Side-chain swaps in a minibinder against a HigA antidote protein

The starting design was an 86-residue minibinder that laid its first two helices against the HigA family addiction module antidote protein of a Gammaproteobacteria bacterium. Every structure and binding outcome here came from computation, not experiment.

Target sequence: MSSITTEGEQMRIHSPSHPGELLGEELEERGIALAQVARDLRVSRPTISGIVNGHKPITAEMAVRIGHYIGNGPDIWLKMQASYDLARASKQMKAELRNLPTADARA

Starting design: MSRRSDREKARFGRRLIRRLSRFAGRNEGNERFRRAFEEFVDFVLEGERRSNREEFRERVRERFDEILDQFLDEEERRRARRALRR

The two are predicted to dock like this:
């Protein structure tokens, strides 16, 4: 019956969007190759590639570098990374959380 | 297909996020804008998980338009809306 999703399986491969997808789409729209990004930002090409492919997280330092480069500031990149990480962690922890107490249960 | 529909939702949501984010850096001193933009990102990402495609598109577009009207001038709004069309 799951009317929310027709297949209802796997909660989608991505869950919420990974910030690397946003970055990759922006670079593609601007026509900027990953090699150029690596040179401009003074970071390794595997680092940029790993982020765009969703294999590496965007750290705070990288958010600052990317936010400056793209011109949209650091906050969006960290926000999306945190949302992605939180969704994954919550899903993985769902069954365990049912067995964990809350602070209110102490009263 | 449900998976193709989910990808389309995500891509549409990311497109709107990217359009607004171009103004976020230019509005560094505008705390109201930055807060509204962060809430929009949350709204989009939550909607990707919880809404069907039609509902998602409509809700996200309405919120996007509200932010444009509140924070951008007419030329910026035209530019942002123009970029939504393929």
């Amino acid at each position: 019956m799951s009317s929310i999703t027709t297949e209802g399986e796997q909660m989608r491969i991505h869950s919420p969007s990974h910030p690397g997808e946003l970055l990759g789409e922006e670079l593609e729209e601007r026509g900027i190759a990953l090699a150029q990004v690596a040179r401009d930002l003074r970071v390794s090409r595997p680092t940029i590639s790993g982020i765009v492919n969703g294999h590496k997280p965007i750290t705070a330092e990288m958010a600052v570098r990317i936010g400056h480069y793209i011109g949209n500031g650091p906050d969006i990149w960290l926000k999306m990374q945190a949302s992605y990480d939180l969704a994954r962690a919550s899903k993985q922890m769902k069954a365990e959380l049912r067995n964990l107490p809350t602070a209110d249960a102490r009263a | 297909m449900s998976r193709r529909s989910d990808r389309e939702k995500a891509r549409f949501g990311r497109r709107l996020i990217r359009r607004l984010s171009r103004f976020a850096g230019r509005n560094e001193g505008n705390e109201r804008f930055r807060r509204a933009f962060e809430e929009f990102v949350d709204f989009v990402l939550e909607g990707e998980r919880r809404s069907n495609r039609e509902e998602f598109r409509e809700r996200v577009r309405e919120r996007f338009d509200e932010i444009l009207d509140q924070f951008l001038d007419e030329e910026e709004r035209r530019r942002a809306r123009r970029a939504l069309r393929r």

On binder helix 1, Arg14, Arg18, Arg19 and Arg22 formed salt bridges along an acidic strip made of target Glu21, Glu25, Glu26 and Glu29. Binder Ile17, Phe37, Val41 and Leu45 covered a hydrophobic patch around target Leu22, Ile76 and Met80. Binder Ser21 hydrogen-bonded to target Asn72, and binder Asp42 paired with target Lys79. Each mutant was compared with the best design so far, called the reference.

The mutant E38V/R49Q/R50Y was predicted to be beneficial and became the reference. On helix 2, Glu38 had sat near the like-charged target Asp75, whereas valine packed against target Asp75 and Lys79. Gln49 settled against target His14, Tyr50 made no lasting contact, and the binder shifted. Relief of charge repulsion may have helped, though no swap was tested alone.

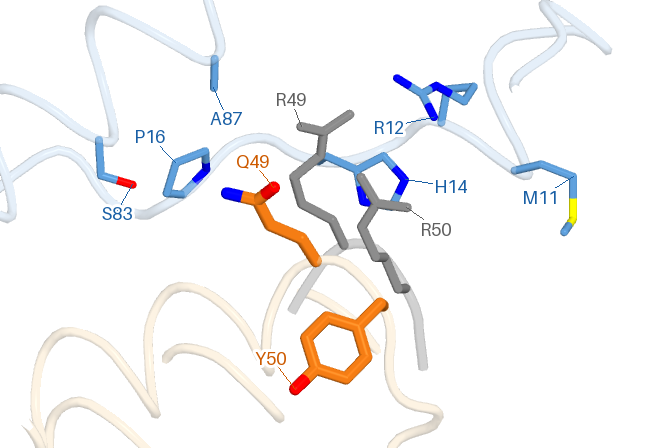
R49Q and R50Y near target Arg12 and His14, with old side chains gray, new ones orange and target residues blue. These views use one predicted model apiece and draw its polar contacts as dashes; some don't hold up in repeat predictions, and the text doesn't count them.

F37Y was predicted to be neutral and was not kept. This helix 2 ring still lay against target Asn72 and Ile76. It gained a hydrogen bond to Asn72 while binder Ser21 switched its own from Asn72 to target Glu26, perhaps an even trade.

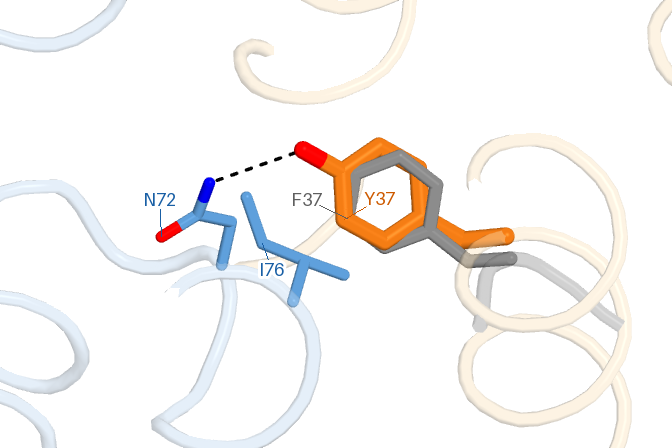
F37Y beside target Asn72 and Ile76.

With R61A the modelled interaction got stronger, and the swap was carried forward. Neither residue at this helix 3 position made steady contact with the target, so the contacts did not explain the gain.

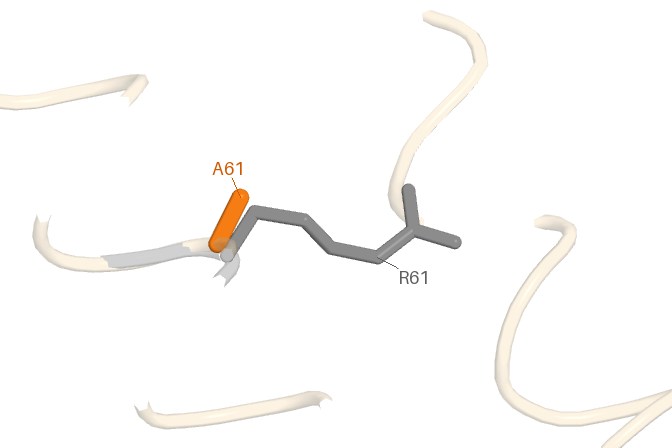
R61A, with no target residue near enough to draw.

R14Q/S21D/E48M/Y50Q was predicted to be severely damaging, and the binder could not be placed reliably. Arg14 had bridged target Glu21 and Glu25, and Ser21 had bonded to target Asn72. Removing a positive charge and adding a negative one near the acidic strip was a plausible cause.

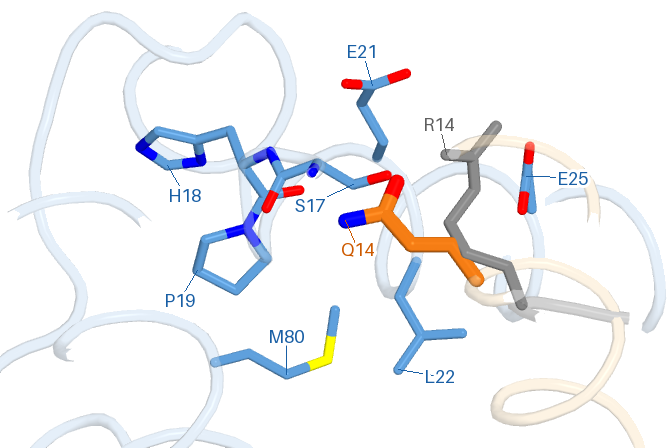
R14Q, laid onto the reference pose, near target Ser17, Glu21 and Glu25.

R18K/R34P/F37S/E48M made the modelled interaction much weaker, leaving no trustworthy pose. In the reference, Arg18 paired with target Glu25 and Glu29, Arg34 paired with target Asp75, and Phe37 covered target Ile76. Serine lacked that ring, and proline may have disturbed helix 2.

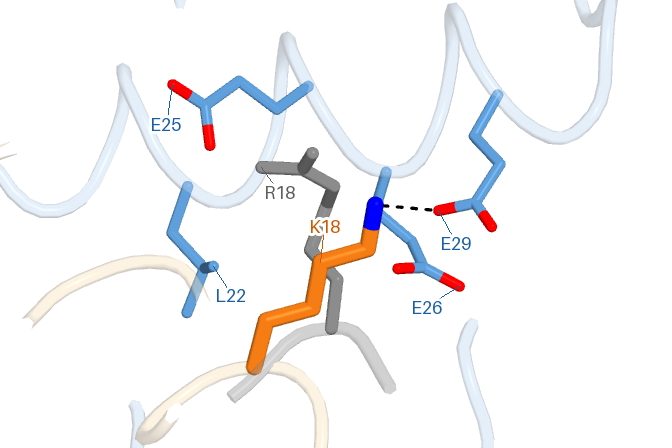
R18K beside target Leu22, Glu25, Glu26 and Glu29.

R14W/R19Q/V38I/D42S was predicted to be strongly deleterious, with the binder's position left uncertain. The swaps removed charges that had paired with the acidic strip (Arg14, Arg19) and with target Lys79 (Asp42), probably too much to lose together.

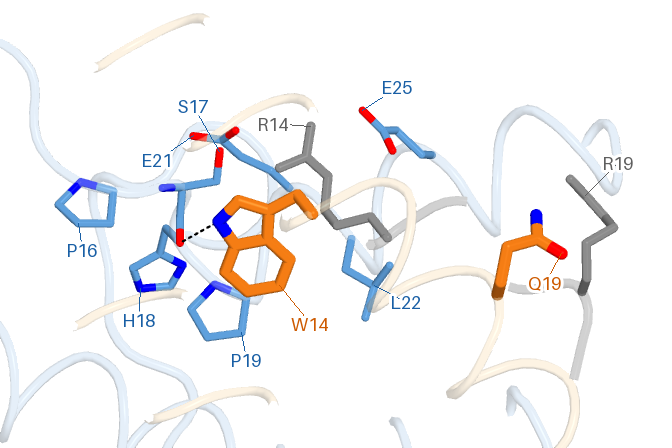
R14W and R19Q with target Ser17, Glu21, Leu22 and Glu25.

For F37Y/E48K/Y50F the modelled interaction got weaker. Tyr37 made the same contacts as when tried alone, and Phe50 had no steady partner. Lys48 gave up the backbone hydrogen bond linking Glu48 to target His14, which made this helix 2 charge reversal the likeliest cause.

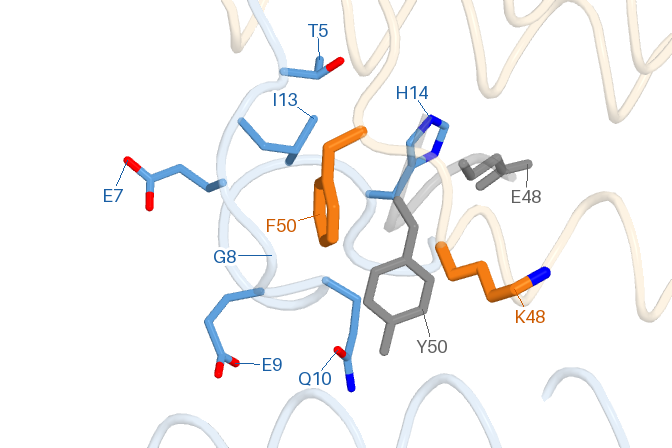
E48K and Y50F near target Ile13 and His14, with the reference binder laid onto the new pose.

G25A/E28P/G47A/R78E was predicted to be advantageous and became the reference. Ala25, on helix 1, kept glycine's main-chain hydrogen bond to target Gly71 and added packing there. The pose shifted, and binder Ser21 gained a hydrogen bond to target Glu26. The other swaps lay off the interface but may have affected the fold, so the credit could not be assigned.

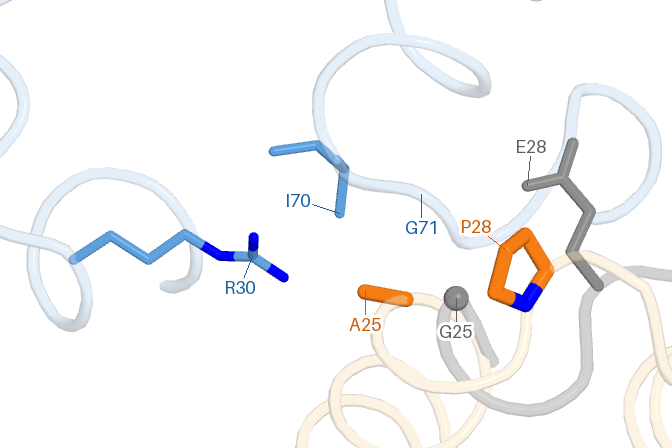
G25A and E28P near target Arg30, Ile70 and Gly71.

The single swap R18I was predicted to be highly damaging. Arginine had stretched across target Leu22 and Glu26 while forming salt bridges with Glu25 and Glu29. Isoleucine touched target Glu26 and Trp77 in a shifted pose, and binder Arg14 lost its hydrogen bond to target Ser17. New salt bridges from binder Arg11 and Arg15 to target Glu25 did not compensate, suggesting that this site needed arginine's reach and charge.

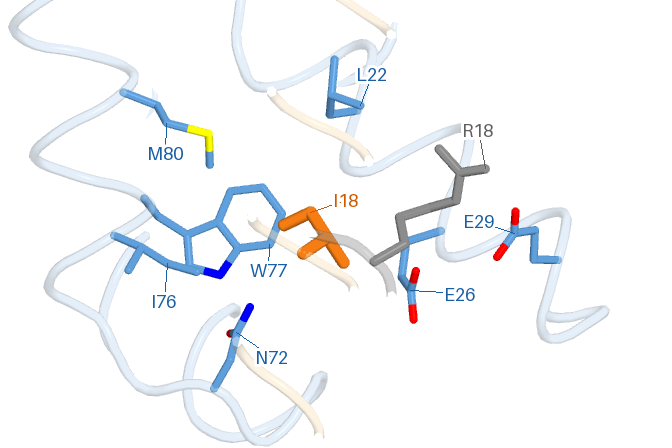
R18I among target Leu22, Glu26, Glu29 and Trp77.

R3Q/A25P/F37A/E48N greatly weakened the modelled interaction. Pro25 lost contact with target Gly71, and Ala37 scarcely reached target Ile76, which the ring had covered. These losses apparently outweighed a new hydrogen bond from Asn48 to target His14.

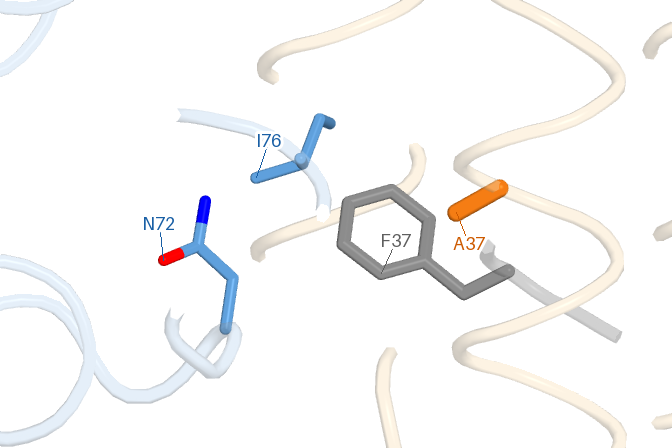
F37A beside target Asn72 and Ile76.

D6A/R18Q/A25V/F37L was predicted to be strongly deleterious. In a shifted pose, Gln18 offered the acidic strip hydrogen bonds in place of salt bridges, probably a poor substitute. Val25 also lost the main-chain bond to target Gly71, and Leu37 reached target Ile76 but no longer Asn72.

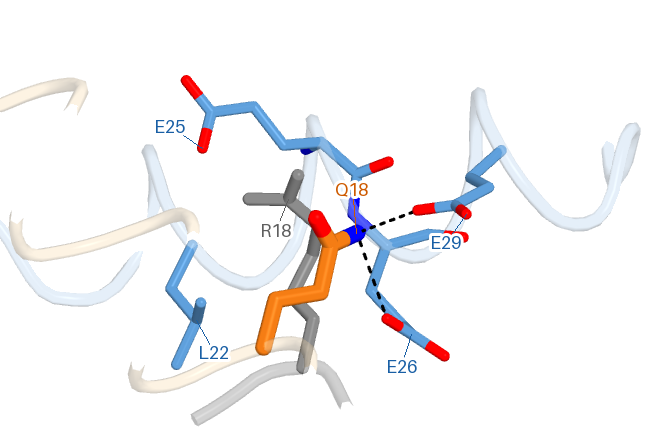
R18Q facing target Glu25, Glu26 and Glu29.

With R3E/R14Q/A24N/Y50R the modelled interaction got far weaker. Gln14 still touched target Leu22 but lost arginine's bonds to Ser17, Glu21 and Glu25. Asn24 only grazed target Asn72, where alanine had packed. A new salt bridge from Glu3 to target Lys91 did not make up the difference.

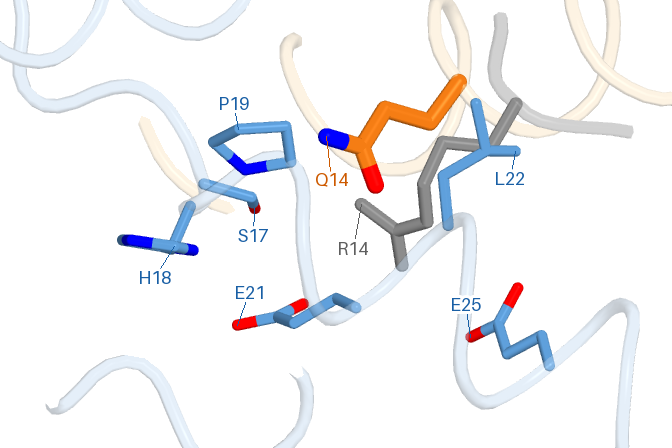
R14Q near target Ser17, Glu21, Leu22 and Glu25.

R14L/R18K/R19T/A25M was predicted to be severely damaging and gave no dependable pose. Of the helix 1 arginines replaced, only position 18 stayed positive, and lysine there may have been too little for the acidic strip. Methionine also put bulk where alanine had met target Gly71.

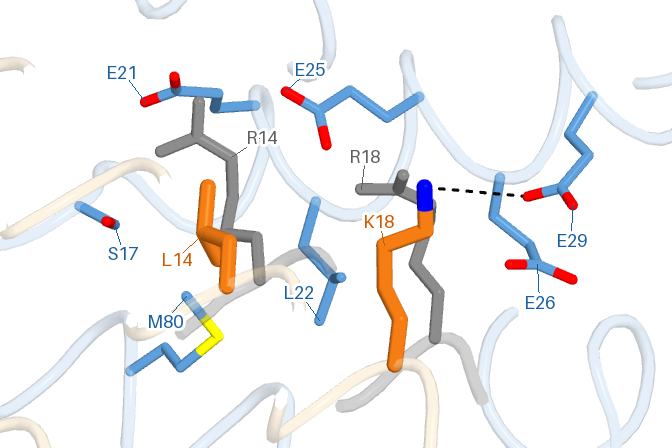
R14L and R18K along target Glu21, Glu25, Glu26 and Glu29.

R14W/A25G/S51Q left the modelled interaction much weaker. Trp14 found hydrophobic contact with target Leu22 and Met80 but could not replace arginine's salt bridges. The binder moved, Gly25 merely brushed target Ile70 and Gly71, and Gln51 stayed off the interface in its loop.

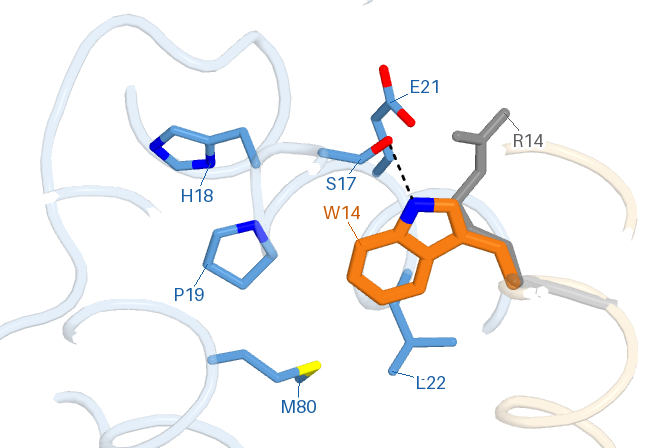
R14W near target Glu21, Leu22 and Met80, with the reference binder laid onto the new pose.

D6L was predicted to be tolerated, without gain, and was not retained. On helix 1, leucine rested against target His14, which aspartate had only skimmed. This peripheral contact seemed to matter little.

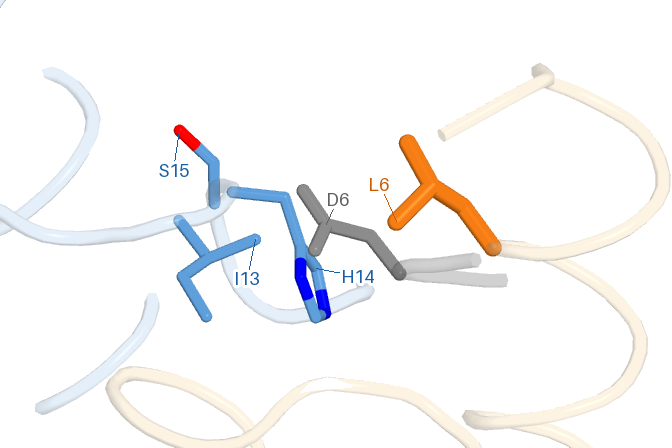
D6L beside target Ile13, His14 and Ser15.

Q49M/Y50I/S51M was predicted to be neutral, so the reference stood. Met49 packed more fully on target His14 than glutamine had, while binder positions 50 and 51 stayed clear of the target. Extra hydrophobic surface at this end of helix 2 apparently added little.

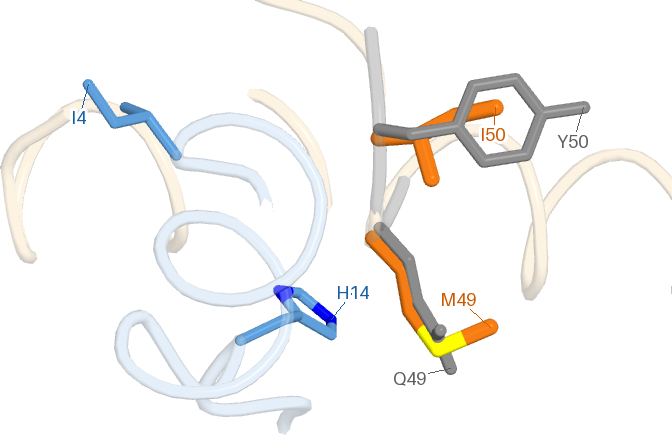
Q49M and Y50I with target Ile4 and His14.

A25Y/D42E/L45Y/Q49M was predicted to be highly deleterious. Tyr25 lost the main-chain bond to target Gly71, and Glu42 lost the salt bridge to target Lys79 despite keeping its charge. Tyr45 left Lys79 and reached target Pro16, Ser17 and Tyr84. The larger side chains may have forced the accompanying shift in pose.

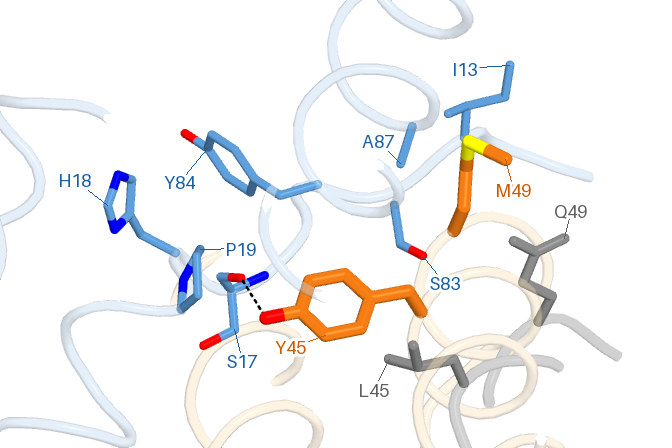
L45Y and Q49M near target Ser17, Ser83, Tyr84 and Ala87.

With R14L/I17A/S21D the modelled interaction got much weaker, and no reliable placement emerged. The swaps removed Arg14's charge, trimmed Ile17 where it had met target Leu22, and put a carboxylate where Ser21 had bonded to target Glu26, probably creating repulsion.

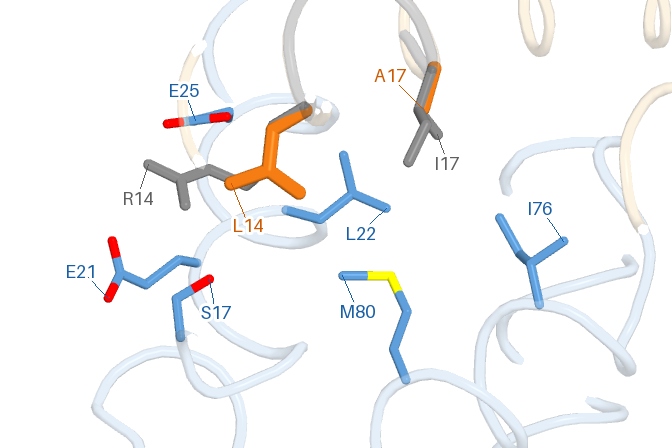
R14L and I17A, laid onto the reference pose, near target Glu21, Leu22, Glu25 and Ile76.

The best design overall carried G25A/E28P/E38V/G47A/R49Q/R50Y/R61A/R78E. Its interface was modelled with confidence, and its predicted interaction was far stronger than that of the starting design.

Final design: MSRRSDREKARFGRRLIRRLSRFAARNPGNERFRRAFVEFVDFVLEAEQYSNREEFRERVAERFDEILDQFLDEEERERARRALRR

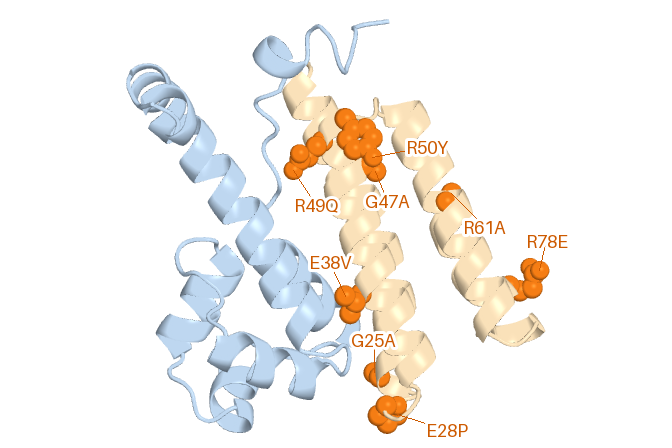
The final complex, with the target pale blue, the binder pale orange and side chains that differ from the start as orange spheres.

Against this target, the predictions favored arginines at binder positions 14 and 18, long enough to cross target Leu22 and pair with the acidic strip, with binder Arg19 and Arg22 alongside. Of these, only position 18 was tested alone. They also favored small binder residues near target Gly71 and Asn72 (Ser21, Ala24, Ala25) and an aromatic ring at position 37. Aliphatic side chains at binder positions 17, 38, 41 and 45 completed the interface, with Asp42 opposite target Lys79, while added hydrophobic contact at target His14 brought no predicted gain. Judging mostly from combined swaps, the predictions argued against removing the interface arginines, placing acids near target Glu26 or Asp75, shrinking the ring at binder position 37, putting proline or bulk at 25, and using lysine at 48.